Shaping a minibinder against a bacterial acyl-CoA thioesterase

A lone histidine marks one end of the site on this target, an acyl-CoA thioesterase from Gammaproteobacteria. From it runs a strand of mixed polar and hydrophobic residues, flanked by a helix. The binder was a 71-residue miniprotein. Every structure and outcome described here was computed, and none was measured.

Target sequence: MPATGQFHFSHYLRVRYSEVDMQGFVFNANHVVYFQTALQEYFRVIGYDANTQDKGTDFHTVRLSVDFSSPIPADEEVEIHVRTARVGRSSITFDLIATKKSDQHLFSRAEIIWVNADQATHKSVPVSPNLLAQLSKQESVDFSKDEA

Starting binder: MRDFEELFVRLFLFANRAKRSLEDLDYDSSVYVVVDADLGGGHFTVYFQQGDHKYEWILDLDGNIIEERDI

Structure prediction before any mutation:
């Protein structure tokens, strides 16, 4: 399926019955939980640890958009694909897609934008060179050339 | 904002109450939700669209709707 062709990372889950509504479909809010969990796993895989790398700053979600295309049934096997689409001076934009494991049928898409900020002042702070390199390696893209 | 998951749960509860439900039986009408956080302003701006129905809400950091805007 062409929707997943740009993705190199996915997080697997199986939908639990506690996650579905009375119609047998995942509550829409739980798509967001799936996306946030997958993004956490994405950062675990690239080896980023804010506590040791970028102490005193942290990323804040400043924009989340979700396009719900098709419902996810109970007991479904889902892959959440994650990629870094862009890296700005102080921001990171992620693309995420939830698909059926067996045939990559599209369930939903999300875009998440993070902004790095000083924990004390809340002013924006550049994405660190180490994190930029980790993201560039993960995506096989030189994000240093995308900085404006 | 580490609480975006909780915020989204509350937004969908509000949408259901206002019959802006995402339980459209035909699923031909995509649902699009955008949440913007103002890092310095202490609020969230929410855009919600299902088909031709469009809403914009301003929420405080606890997720309470403090303003609805016409769009």
């Amino acid at each position: 399926m062409p929707a997943t062709g740009q993705f190199h990372f996915s997080h697997y889950l199986r939908v639990r019955y506690s996650e579905v509504d009375m119609q047998g479909f995942v509550f829409n809010a739980n798509h967001v939980v799936y996306f946030q969990t997958a993004l956490q796993e994405y950062f675990r895989v690239i080896g980023y640890d804010a506590n040791t790398q970028d102490k005193g700053t942290d990323f804040h979600t400043v924009r989340l958009s979700v396009d719900f295309s098709s419902p996810i049934p109970a007991d479904e096997e889902v892959e959440i694909h994650v990629r870094t689409a862009r890296v700005g001076r102080s921001s990171i934009t992620f693309d995420l897609i939830a698909t059926k494991k067996s045939d990559q049928h599209l369930f939903s898409r999300a875009e998440i934008i993070w902004v790095n900020a000083d924990q004390a002042t809340h002013k924006s702070v550049p994405v660190s060179p180490n994190l930029l390199a980790q993201l560039s390696k993960q995506e096989s893209v030189d994000f240093s050339k995308d900085e404006a | 904002m580490r609480d975006f998951e909780e915020l989204f749960v509350r937004l969908f509860l509000f949408a259901n109450r206002a019959k802006r439900s995402l339980e459209d039986l035909d699923y031909d009408s995509s649902v699009y939700v955008v949440v913007d956080a103002d890092l310095g302003g202490g609020h969230f701006t929410v855009y919600f669209q299902q088909g031709d129905h469009k809403y914009e809400w301003i929420l405080d950091l606890d997720g309470n709707i403090i303003e609805e805007r016409d769009i």

Each round edited the best design so far, called the parent sequence. The starting binder had no reliable pose on the target.

Round 1. E23R reversed a charge in a binder loop, and V33W put a large ring on the binder's first strand. Neither old residue had contacts that could be assigned. Relative to the parent sequence, the pair was predicted to bind worse. The variant also lacked a reliable pose, so there were no contacts to explain the loss.

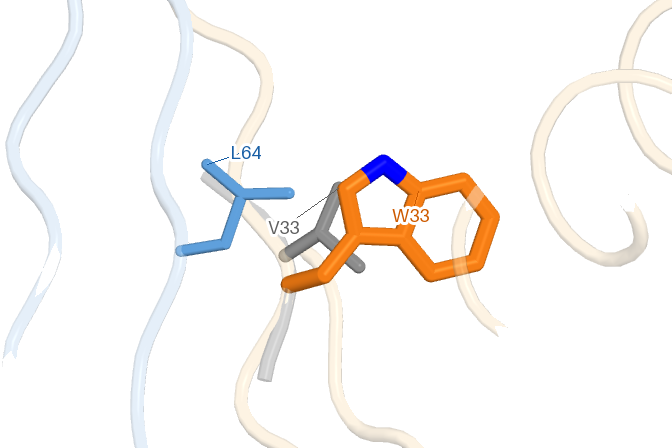
V33W near target Leu64, with the old binder laid onto the new pose, the old side chain gray, the new one orange and target residues blue. Dashes in these pictures mark polar contacts in a single prediction; only those that persist from model to model count as bonds in the text.

Round 2. E5D shortened an acid and F8L replaced a ring with a branched chain, both in the binder's first helix, where no contacts were yet defined. The upshot was about the same predicted binding. The pose stayed uncertain, and the edits were dropped.

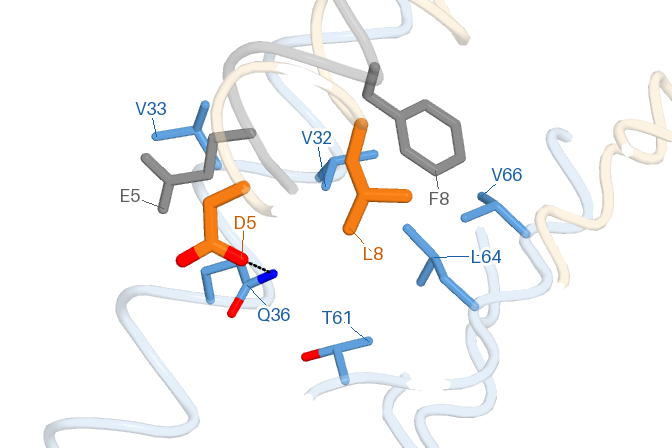
F8L and E5D with target Val32, Val33, Gln36, Thr61, Leu64 and Val66.

Round 3. V31L and V33M lengthened two valines on the binder's first strand, neither with a known partner. Predicted affinity stood below that of the parent sequence. No dependable pose emerged. Both edits gave up the beta branching that strands favor, which may have contributed.

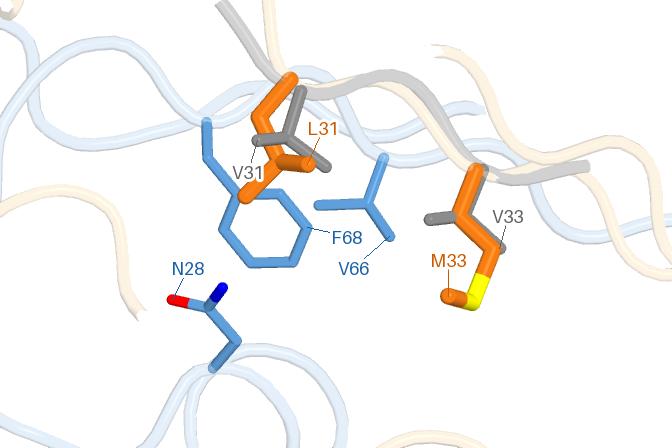
V31L and V33M with target Asn28, Val66 and Phe68.

Round 4. E5P put proline early in the binder's first helix, replacing a glutamate with no assigned contacts. The model made this an equivalent binder, still without a settled position, and it was not kept. Proline is often tolerated in a helix's first turn, which might explain the indifference.

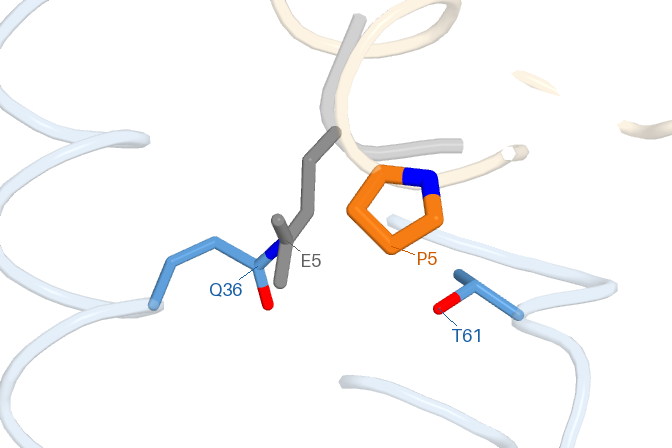
E5P near target Gln36 and Thr61, with the old binder laid onto the new pose.

Round 5. Y32W enlarged an aromatic residue on the binder's first strand, again one without defined contacts. Relative to the parent sequence, it was expected to bind worse. It traded a hydroxyl for extra bulk, but with no trustworthy pose the cause remained open.

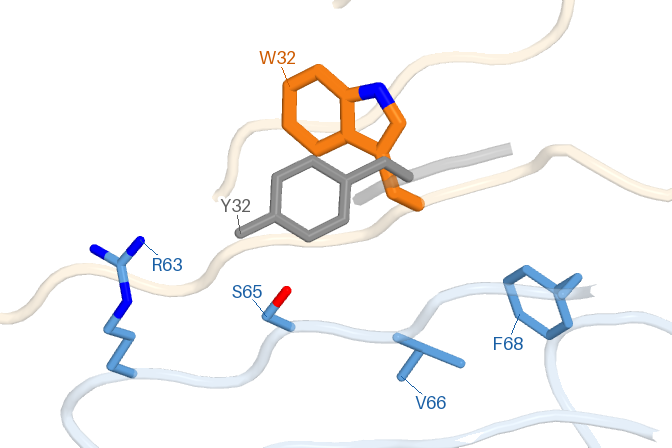
Y32W with target Arg63, Ser65, Val66 and Phe68.

Round 6. F4E exchanged a ring for an acid in the binder's first helix, and V31I added a carbon to a strand valine. Neither old residue had an established partner. This variant was predicted to bind better and became the parent sequence. A definite pose now appeared. Binder Glu4 hydrogen-bonded to target His60 and lay against it, while binder Ile31 paired its backbone with target Phe68 and rested on that residue. The edits thus sat at opposite ends of the target strand. An acid suits histidine and a branched hydrocarbon suits phenylalanine, so either or both could have helped.

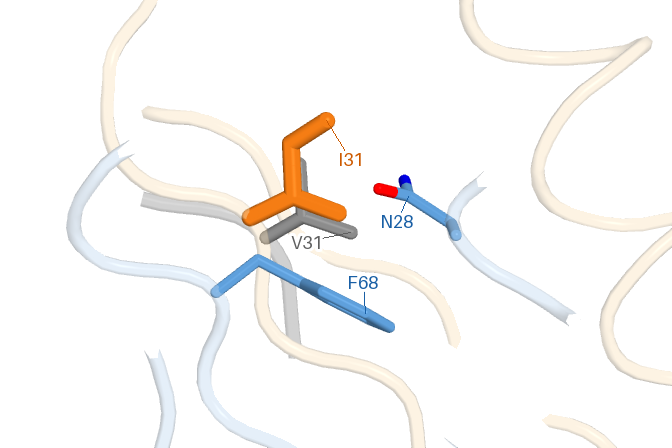
V31I with target Asn28 and Phe68.

Round 7. E4Q removed the charge from binder Glu4, the hydrogen-bonding partner of target His60. Computed affinity stood level with that of the parent sequence, which was retained. Glutamine kept the bond and the packing at His60 and added a hydrogen bond to the backbone of target Thr61. Hydrogen bonding therefore seemed to matter more here than charge.

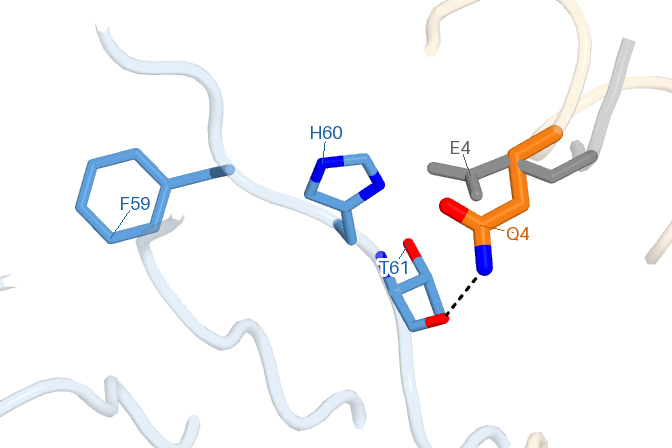
E4Q with target Phe59, His60 and Thr61.

Round 8. A37F enlarged binder Ala37, a strand residue that sat against target Val62 and shared a backbone hydrogen bond with it. The edit made a poorer binder in the prediction. The pose became unreliable, probably because a phenyl ring could not fit where the two backbones came so close.

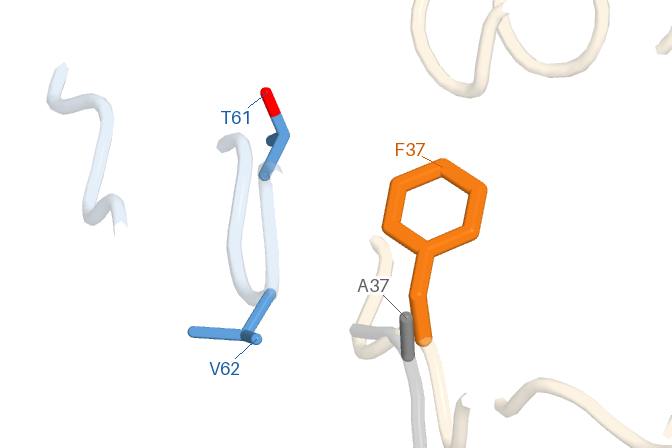
A37F with target Thr61 and Val62.

Round 9. F12Y and L13V altered neighbors in the binder's first helix. Phe12 had nestled among target Val32, Leu64, Val66 and Phe68, and Leu13 had touched target Ala29. Relative to the parent sequence, the pair was predicted to bind far worse. No convincing pose survived. Burying a hydroxyl in that greasy pocket would be costly, and valine is shorter and less suited to a helix than leucine, but the two effects could not be separated.

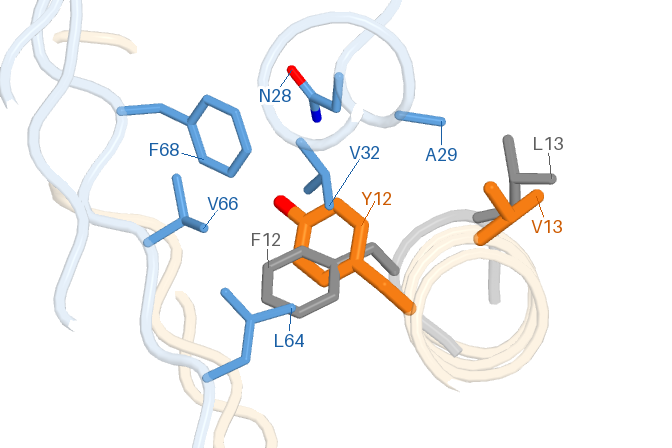
F12Y and L13V with target Asn28, Ala29, Val32, Leu64, Val66 and Phe68.

Round 10. N16V replaced a binder helix residue that touched and hydrogen-bonded to target Asn28. V34A trimmed a strand residue lying across target Arg63 and Ser65. The net result was about the same modelled binding, and neither edit was kept. Binder Val16 still touched Asn28 without the bond, Ala34 reached only Ser65, and binder Tyr32 gained a hydrogen bond to Arg63. Gains and losses may have cancelled.

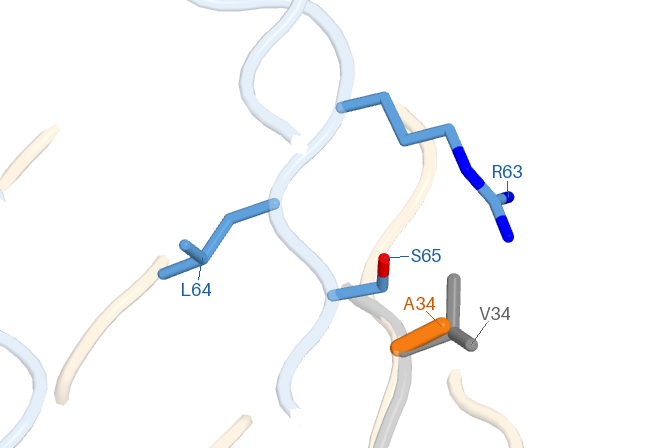
V34A with target Arg63, Leu64 and Ser65.

Round 11. F8Y added a hydroxyl to binder Phe8, a helix residue lying against target Thr61, Val62 and Leu64. Predicted affinity stood far above that of the parent sequence, and the edit was carried forward. Tyr8 gave up Val62 but stayed on Thr61 and Leu64, and it hydrogen-bonded to the Thr61 backbone. Elsewhere, binder Met1 reached target Trp114, and binder Glu5 bonded through its backbone to target Gln36 and also bonded to Gln40. The hydroxyl probably found a ready polar partner at the rim of the hydrophobic patch and seated this end of the helix more firmly.

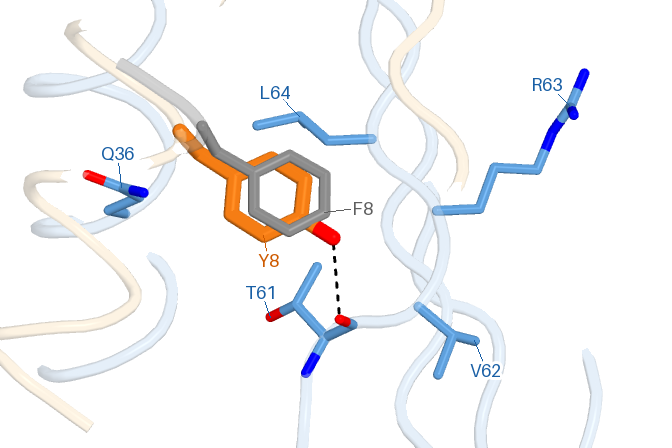
F8Y with target Gln36, Thr61, Val62, Arg63 and Leu64.

Round 12. V9K put a charge on a binder helix residue that contacted target Val32 and Val33. V33I enlarged the binder's own Val33, which paired with the backbone of target Val66 and touched Phe68. Together they made a far poorer binder by prediction. The pose was no longer dependable. Lysine against two valines was the likelier culprit, although the extra carbon on the strand could also have crowded the interface.

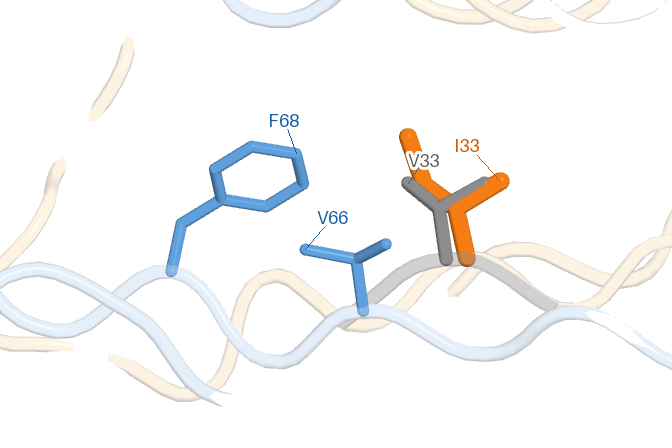
V33I with target Val66 and Phe68.

Round 13. V35K replaced a binder strand valine whose only contact was a backbone hydrogen bond with target Leu64. Relative to the parent sequence, it was expected to bind far worse. The model could no longer place the binder with confidence. Lysine can make the same backbone bond, so the side chain was presumably responsible, either by bringing charge into hydrophobic surroundings or by supporting the strand less well.

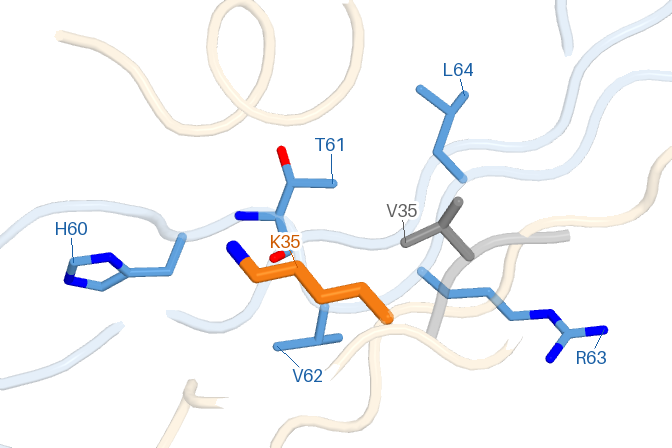
V35K near target His60 through Leu64, with the variant laid onto the earlier design's pose.

Round 14. E4N shortened binder Glu4, which in this parent sequence touched target His60 and Thr61 and bonded to the Thr61 backbone. Y8I replaced the tyrosine that bonded to that same backbone and lay on Thr61 and Leu64. The verdict was far worse predicted binding. Asn4 kept only the backbone bond, though binder Asp3 picked up His60, and Ile8 made no lasting contact. Binder Glu5 lost its bonds to target Gln36 and Gln40, and binder Val9 left target Val32. This largely undid round 11, suggesting that loss of the tyrosine mattered, though E4N may have shared the blame.

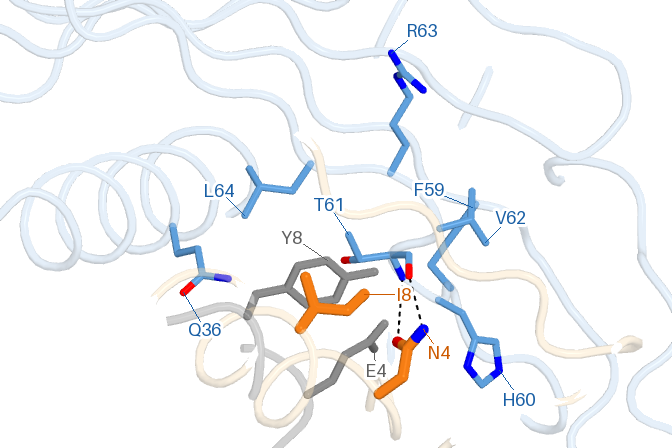
Y8I and E4N with target Gln36 and Phe59 through Leu64.

Round 15. N16T changed the binder asparagine that touched and hydrogen-bonded to target Asn28. Computed affinity stood above that of the parent sequence, and the edit was kept. Thr16 still touched Asn28 but made no hydrogen bond to it, so the contacts did not explain the gain. A compact, branched side chain may simply have fitted better. Valine had made the same contact in round 10, where V34A obscured its effect.

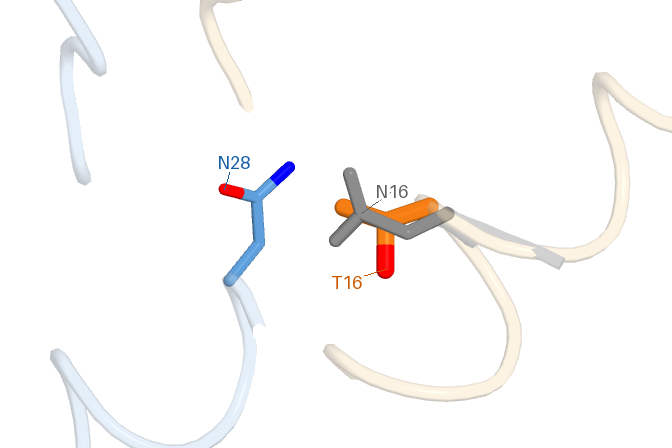
N16T with target Asn28.

Round 16. L25Y changed a binder loop residue with no persistent target contact, and V34Q changed the strand valine lying on target Arg63 and Ser65. The pair made a better binder in the model, and both were carried forward. Tyr25 also stayed clear of the target, Gln34 kept the same two partners, and binder Asp36 stopped packing against Arg63, though the two were salt-bridged in the resulting complex. Glutamine plausibly suited this polar face, but the contacts showed no clear cause and neither edit could be credited alone.

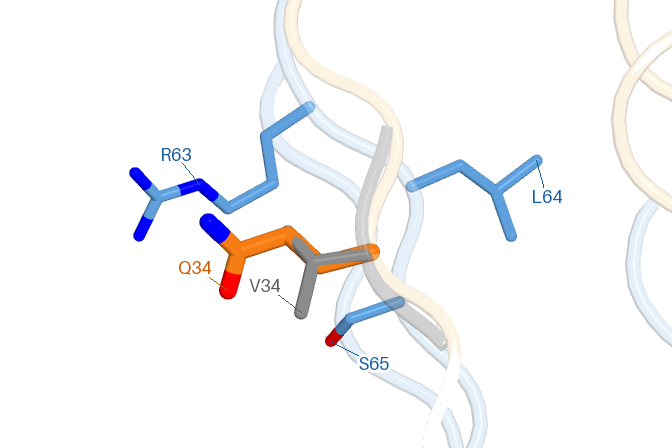
V34Q with target Arg63, Leu64 and Ser65.

The best design overall came from round 16 and carried F4E, F8Y, N16T, L25Y, V31I and V34Q. It was predicted to bind far better than the starting binder, with a confidently modelled interface.

Final binder: MRDEEELYVRLFLFATRAKRSLEDYDYDSSIYVQVDADLGGGHFTVYFQQGDHKYEWILDLDGNIIEERDI

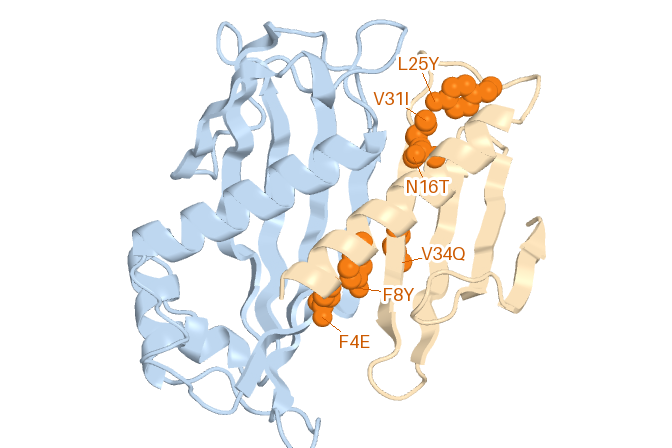
The whole final complex, with the target pale blue, the binder pale orange and the side chains that differ from the start as orange spheres.

For this target, the predictions favored a binder that lays a strand alongside the target's and covers the adjoining hydrophobic patch with a helix. Binder Ile31, Val33, Val35 and Ala37 paired with the backbones of target Phe68, Val66, Leu64 and Val62, respectively. The preferred side chains were branched and hydrophobic at the first three positions and small at the last. Between them, binder Tyr32, Gln34 and Asp36 met the polar face formed by target Asp67, Ser65 and Arg63.

On the binder helix, the predictions favored glutamate or glutamine at position 4 for target His60, and above all tyrosine at 8 for the Thr61 backbone. Glu5 engaged target Gln36 and Gln40. Hydrophobic Val9, Phe12 and Leu13 covered the target's nonpolar patch, and threonine was preferred over asparagine at 16, beside target Asn28. The clearest things to avoid were lysine at binder position 35, a large ring at 37 and tryptophan at 32. Paired edits also argued, less firmly, against charge at 9, a hydroxyl at 12, enlarging Val33 and giving up the tyrosine at 8.